Target, a TerB family tellurite resistance protein from Bacilli: MKKLTTEQSFEYYLSSLCMLGMHTINLSDEEIEYEIFEELAIDYPAALSPYTRELLVDNDIIDRELSLLSKQLQTKLFELDGGILWKVKALRTTPEWKEVLRLSDEIKGLIHQQWTDEELDYLLGK

Starting design, a 68-residue minibinder: MNFYQRIKALLFQIRAIGSEEDVSEAEREVDELEEEAKESPKYTPRFDMAKASFEYDRDELRAALAAQ

Predicted structure:
């Protein structure tokens, strides 16, 4: 059985957050379909899972507050997943999606308060 | 359901399971998905992440059941 490194888990975590944000509203329909409804849809269940969150907390990459916000983000994504709002038009226009995008931006903002871009590159093995 | 939809279902299902019998069934599905991932290299990185996540929640559930 192959276990992921902390570096790999953080890459999935951060990549999923970077796909989501208020900027997503301004992407083309094709870009939203690919980034959100294909790539993020595949990645977020594991990238924001209890395993990933606890691994990142245990390695002092995120704190308990960020872990809780990330859990809330996963829950909100799961509530939308496969439902009537799981589509591009809803992403651009609904308060449910606006809250998801805002929450992702909040989490990313807190990460960037904690870590410089150079430090993030180091944590990702760049 | 396609490969990724099956994985997603398992990752959320394991959080709702209340018995060892249901855990064993979920584990059999993970084994099946693992064999499928071996046949398609594109699935392997995402499957490895998903398996780690599933095993973490499974281990938490087994600990909770053992404490009853």
């Amino acid at each position: 059985m192959k276990k992921l490194t902390t570096e790999q888990s953080f890459e999935y975590y951060l990549s999923s957050l970077c796909m989501l944000g208020m900027h997503t509203i301004n992407l083309s329909d094709e870009e939203i379909e690919y980034e959100i409804f294909e790539e993020l849809a595949i990645d977020y269940p594991a990238a924001l899972s209890p395993y990933t969150r606890e691994l990142l907390v245990d390695n002092d990459i995120i704190d308990r507050e960020l872990s809780l916000l990330s859990k809330q983000l996963q829950t909100k994504l799961f509530e939308l997943d496969g439902g009537i709002l799981w589509k591009v038009k809803a992403l651009r226009t609904t308060p449910e999606w606006k809250e998801v995008l805002r929450l992702s931006d909040e989490i990313k903002g807190l990460i960037h308060q904690q870590w410089t871009d150079e430090e993030l590159d180091y944590l990702l093995g760049k | 359901m396609n490969f990724y939809q099956r994985i997603k279902a398992l990752l959320f299902q394991i959080r709702a399971i209340g018995s060892e019998e249901d855990v064993s069934e979920a584990e059999r599905e993970v084994d099946e998905l693992e064999e499928e991932a071996k046949e398609s290299p594109k699935y392997t990185p995402r499957f490895d992440m998903a398996k780690a996540s599933f095993e973490y929640d499974r281990d938490e559930l087994r600990a909770a059941l053992a404490a009853q």

The site spanned the target's N-terminal residues M1 to Y12, a mostly helical stretch from E39 to E54, and a patch around F78 and D81. The binder faced it with helices 1 and 3. All structures were predicted, and every binding outcome was computed from them rather than measured.

## Round 1: Y4→M

For the Y4→M variant, predicted affinity declined relative to the start. Methionine in helix 1 lay against target I42, as tyrosine had. Binder K8 gained a hydrogen bond to the target's A41 backbone, while binder R15 left target P50. These shifts did not clearly explain the decline.

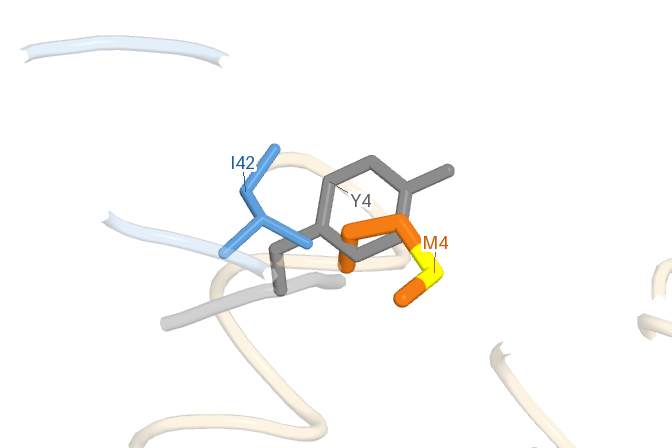
Y4→M beside target I42, with the old side chain in gray, the new one in orange and the target in blue. Throughout, dashed lines are the polar contacts of just the one model drawn; the description keeps to bonds found in a majority of the models.

## Round 2: Y4→L, F12→I, Y56→E

Given Y4→L, F12→I and Y56→E, expected binding was greatly diminished, and the binder could not be placed reliably. Three aromatic rings went at once: Y4 had met target I42, F12 target Y44, P45, Q74 and F78, and Y56 target P50, Y51 and E54. A glutamate near target E54 might also be repelled, but no single cause was isolated.

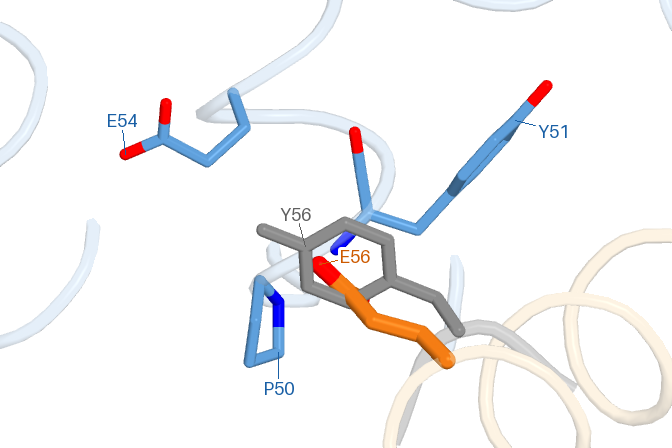
Y56→E, overlaid on the earlier pose, with target P50, Y51 and E54.

## Round 3: P45→L, S53→V

Together, binder P45→L and S53→V were predicted to disfavor complex formation. In helix 3, proline had grazed target Y12, and leucine found no lasting partner. Valine touched target A46, S49 and Y51 but lacked the hydroxyl for serine's hydrogen bond to S49, a plausible cost.

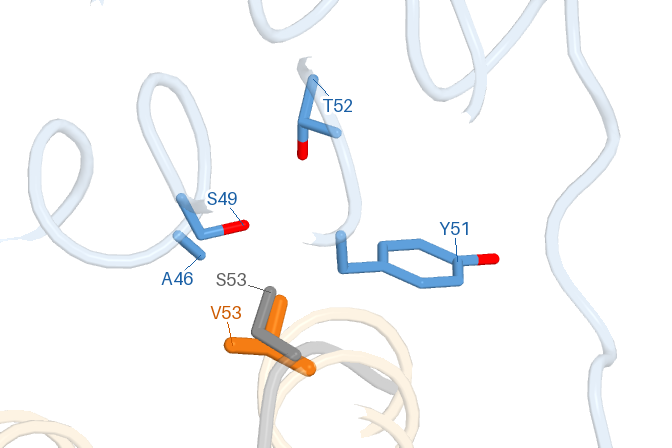
S53→V among target A46, S49, Y51 and T52.

## Round 4: D48→A

The computed effect of D48→A on binding was favorable, and this variant replaced the start as the running best. The helix 3 aspartate had only skimmed target K2 and L4, whereas alanine settled against M1 and L4. Target M1 also traded its contact with binder K51 for binder E34 and T44. These nonpolar target residues probably preferred an uncharged neighbor.

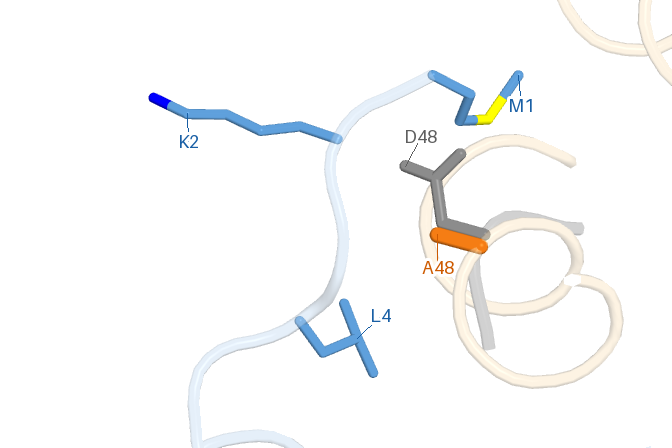
D48→A beside target M1, K2 and L4.

## Round 5: E34→P

For the E34→P variant, modelled affinity fell sharply. Glutamate had touched target M1 and hydrogen-bonded to its backbone; proline did neither. Binder T44 also lost target M1, and binder R15 lost target P50. Proline lacks a backbone amide hydrogen and may have distorted helix 2.

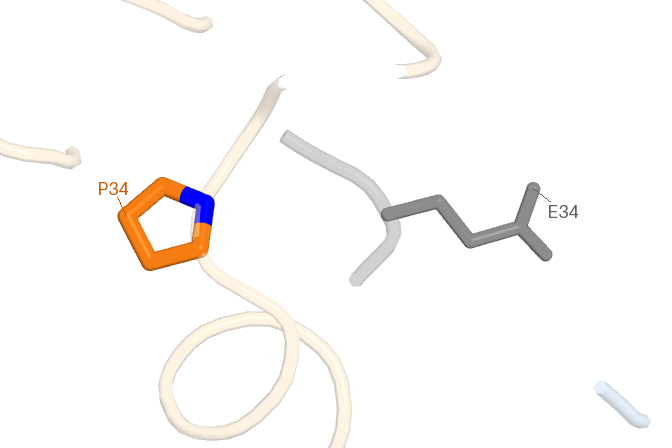
E34→P, with the old binder overlaid on the new pose and no target residue near enough to draw.

## Round 6: K8→R, P45→L

Given binder K8→R and P45→L, binding was expected to improve, and both were carried forward. Arginine in helix 1 kept lysine's salt bridge to target D81, shifted from target P45 to A41 and I42, and hydrogen-bonded to the A41 backbone. Leucine now reached target Q8 and Y12. Either could have helped, and the gain came despite the loss of binder E34's hydrogen bond.

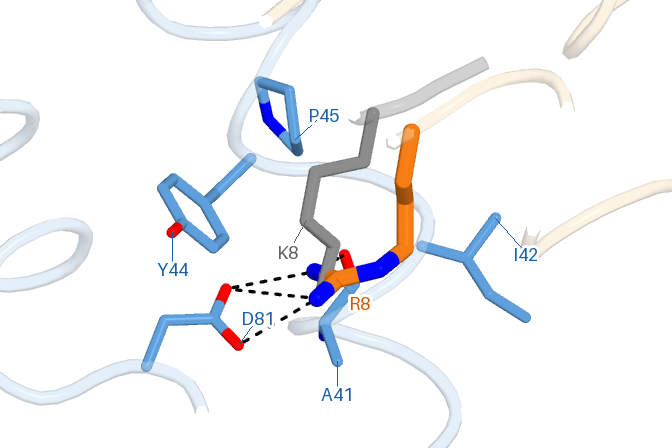
K8→R with target A41, I42, Y44, P45 and D81.

## Round 7: R46→L, S53→E

R46→L with S53→E was predicted to disfavor complex formation strongly, leaving no dependable binding geometry. Leucine could not replace the salt bridges from R46, in helix 3, to target E39 and D43. Glutamate put bulk and charge where serine had fitted against target A46 and S49. Either change might have been enough.

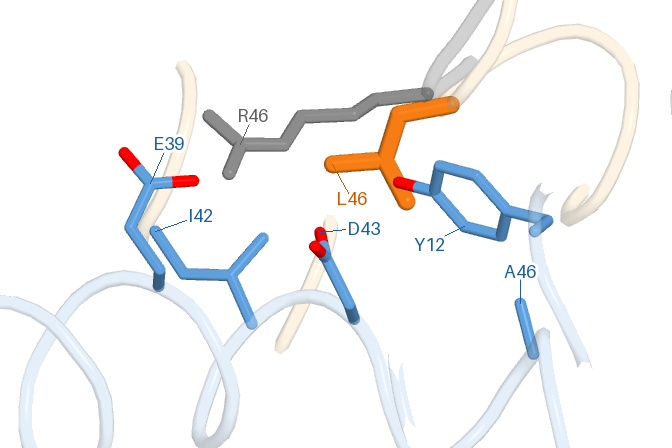
R46→L with target Y12, E39, I42 and D43.

## Round 8: R8→I

The modelled effect of R8→I on binding was unfavorable. Isoleucine rested on target I42 and P45, but gave up the salt bridge to target D81 and the hydrogen bond to target A41. Nonpolar contact apparently did not make up for them.

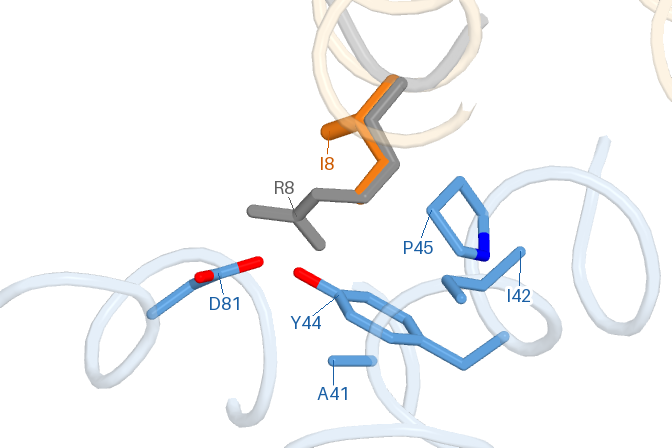
R8→I with target A41, I42, P45 and D81.

## Round 9: E34→K, R46→E, F47→Q

For the variant with E34→K, R46→E and F47→Q, predicted affinity dropped steeply, and its placement was uncertain. Binder E34 and F47 had both touched target M1. Reversing the charge at position 46 would set an acid opposite target E39 and D43, a likely penalty, though inseparable from the other two mutations.

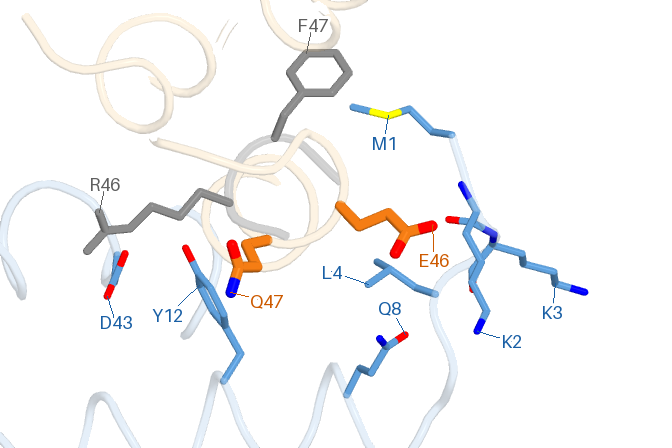
R46→E and F47→Q, overlaid on the earlier pose, with target M1, L4, Y12 and D43.

## Round 10: S53→F

Given S53→F alone, expected binding was much weaker, and no convincing complex emerged. Serine had sat against target A46 while hydrogen-bonding to target S49. A phenyl ring cannot make that bond and was probably too large for the space.

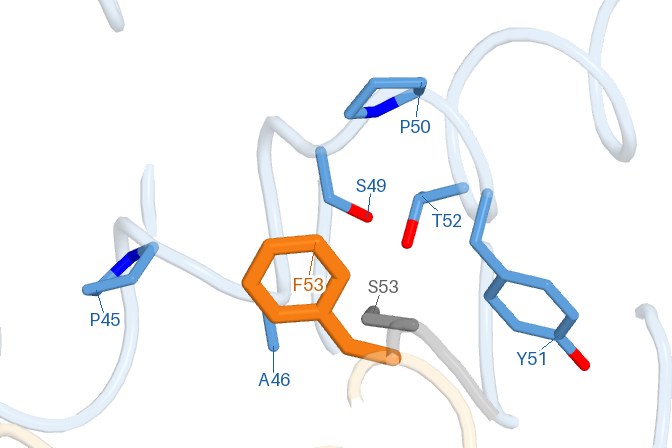
S53→F with target A46, S49, P50 and Y51.

## Round 11: A48→Q

A48→Q was predicted to favor complex formation and joined the running best. Glutamine kept alanine's contact with target L4, reached target M1 and hydrogen-bonded to the target's K2 backbone. Its neutral amide seemed to offer reach and a polar partner without the original aspartate's charge.

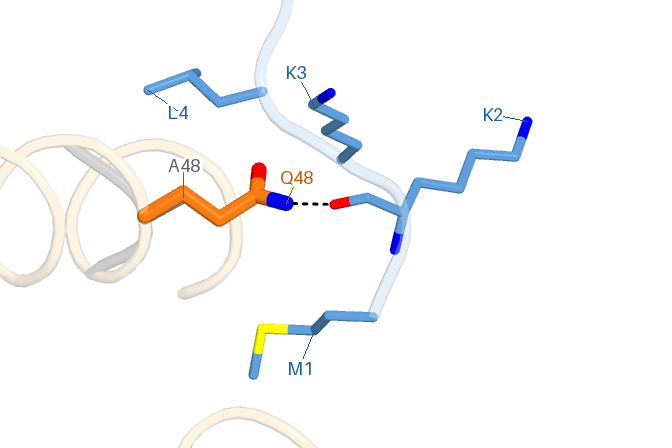
A48→Q beside target M1, K2, K3 and L4.

## Round 12: R8→K, R15→A

The computed effect of R8→K with R15→A was strongly unfavorable. Lysine retained the polar links to target A41 and D81 but lost arginine's packing against A41 and I42. Further along helix 1, R15 had only brushed target P45, S49, P50 and Q74, and alanine held no contact. Binder L45 also left target Q8. These modest losses did not fully explain so large a drop.

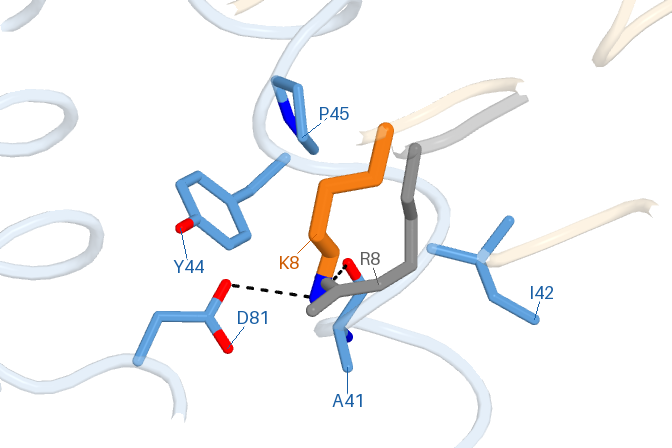
R8→K with target A41, I42, P45 and D81.

## Round 13: E34→Y

For the E34→Y variant, predicted affinity declined. Glutamate by now only grazed target M1, and tyrosine found no stable partner. Binder R8 lost target I42, and binder M49 exchanged target A46 for T52, so the cost may have been indirect.

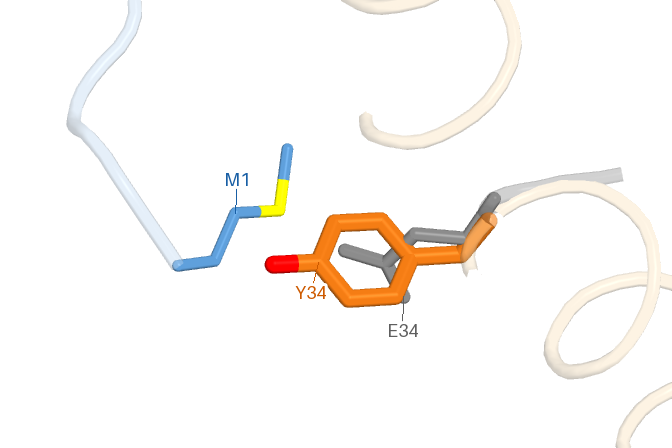
E34→Y with target M1.

## Round 14: Y4→I, M49→W

Given Y4→I and M49→W, binding was expected to be far poorer. Isoleucine preserved the contact with target I42. Tryptophan in helix 3 kept methionine's contacts with target L4, S9 and Y12, adding Q8 and Y51 but losing A46. Binder T44 and L45 lost their target contacts, suggesting that the bulky ring crowded its neighbors, although it was not tested alone.

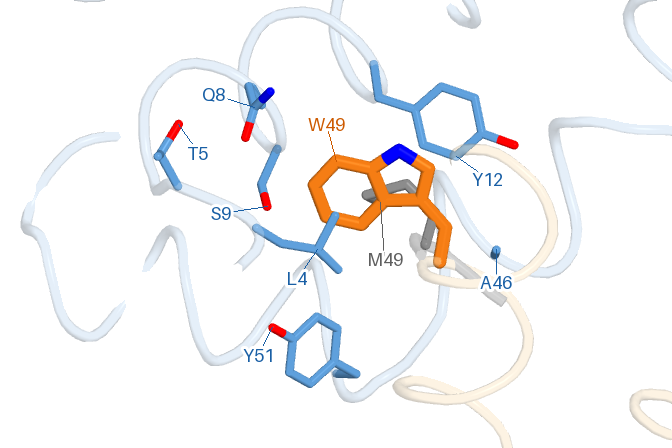
M49→W among target L4, Q8, S9, Y12, A46 and Y51.

## Round 15: L11→F, F47→D, M49→Q

L11→F, F47→D and M49→Q together were predicted to disfavor complex formation severely, with no trustworthy docked arrangement. L11 in helix 1 had rested on target P45 and A46, F47 on target M1, and M49 on target L4, S9, Y12 and A46. Enlarging one nonpolar side chain while making two others polar plausibly spoiled this packing.

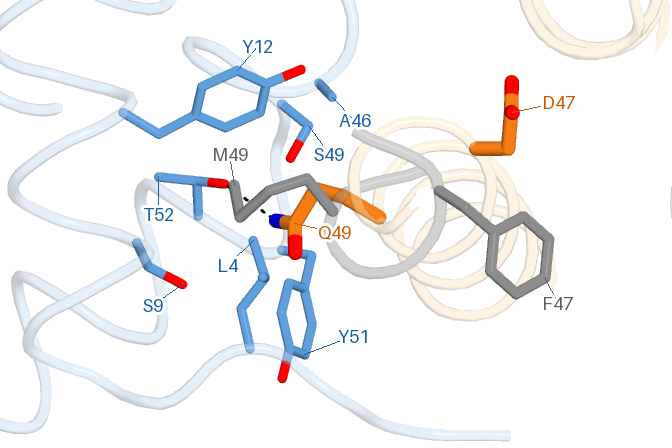
M49→Q and F47→D with target L4, S9, Y12 and A46.

## Round 16: R8→K

On its own, R8→K had an unfavorable effect on modelled binding. Lysine kept both polar links but leaned on target P45 instead of A41 and I42, and binder R15 came near the like-charged target R53. Arginine's broader head group may have fitted better. The decline was smaller than in round 12, implying that R15→A had added to the cost there.

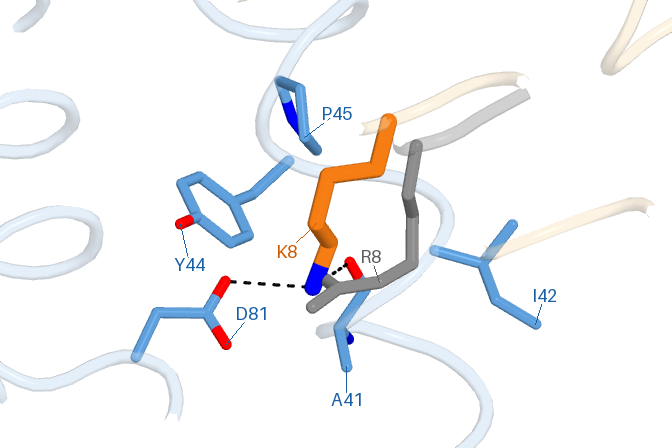
R8→K beside target A41, I42, Y44, P45 and D81.

## Round 17: R8→I, Q48→V

For the variant with R8→I and Q48→V, computed affinity fell heavily. Isoleucine touched only target P45 and valine only target L4, forfeiting the polar bonds to target A41, D81 and K2. Binder T44 and F47 also lost target M1, and binder L11 lost target A46. Removing polar anchors from both helices probably compounded the damage.

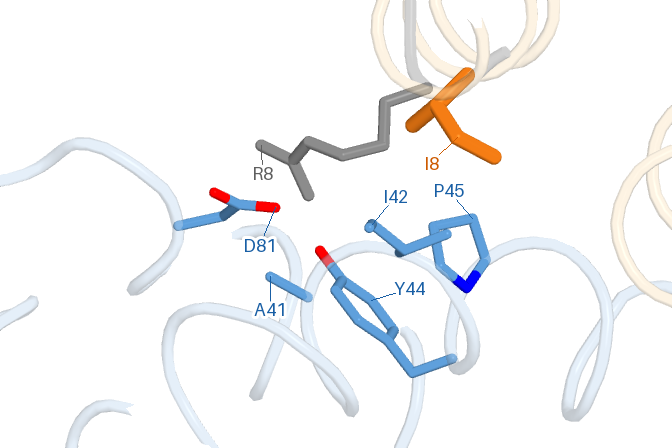
R8→I beside target A41, I42, Y44, P45 and D81.

## Round 18: Y4→N, R15→A, F47→Y

Given Y4→N, R15→A and F47→Y, expected binding improved, and all three were kept. Asparagine still met target I42 and tyrosine target M1, while alanine exchanged arginine's glancing contacts for target F78. Binder F12 moved from target P45 toward D81, binder K38 reached target M1, and binder K42 formed a salt bridge with target E39. These gains apparently outweighed binder R8 and L45 losing target I42 and Q8. No single mutation could be credited, and round 12 suggested that the value of A15 depended on its context.

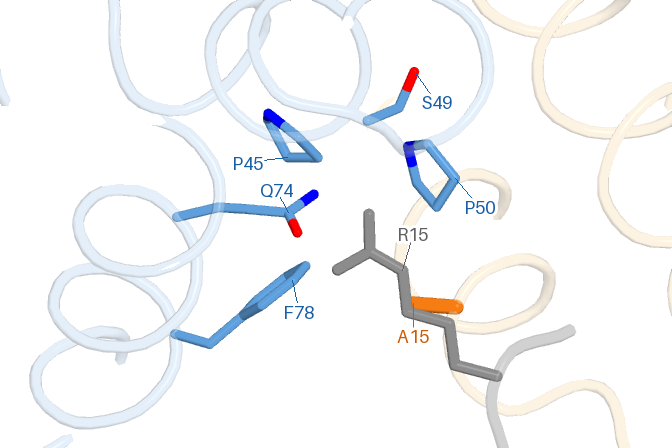
R15→A with target P45, S49, P50, Q74 and F78.

## The overall best

The round 18 variant ranked highest, with a confidently modelled interface and far better predicted binding than the start. It carried Y4→N, K8→R, R15→A, P45→L, F47→Y and D48→Q.

Final sequence: MNFNQRIRALLFQIAAIGSEEDVSEAEREVDELEEEAKESPKYTLRYQMAKASFEYDRDELRAALAAQ

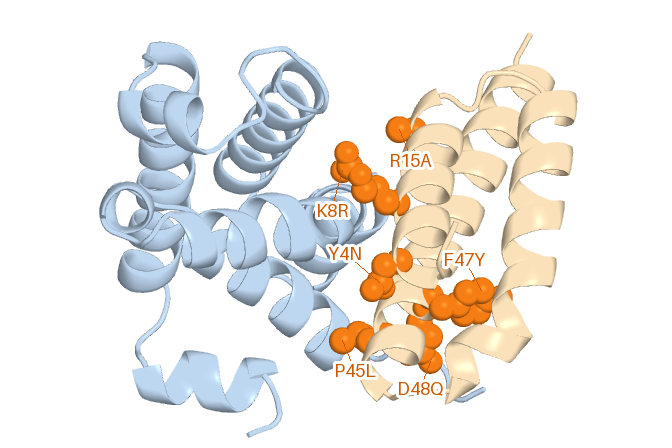
The final complex, with the target in pale blue, the binder in pale orange and side chains that differ from the start as orange spheres.

## What the target wants

The predictions favored nonpolar packing flanked by polar anchors. On binder helix 1, L11 covered target P45 and A46, and F12 met target F78. On helix 3, L45 and M49 lay against target Y12, and Y56 against target P50 and Y51. These positions were changed only in combination, so their individual needs remain inferences, as does the need for a positive R46 opposite target E39 and D43.

Single mutations gave firmer preferences: arginine at binder position 8 for target A41 and D81, glutamine at 48 for the target's N-terminus, and a small hydrogen-bonding serine at 53 for target S49. The predictions argued against bulk at 53, isoleucine at 8, aspartate at 48, and proline or tyrosine at 34. They also disfavored combinations that removed the positive charge at 46, replaced M49 or stripped several aromatic rings at once.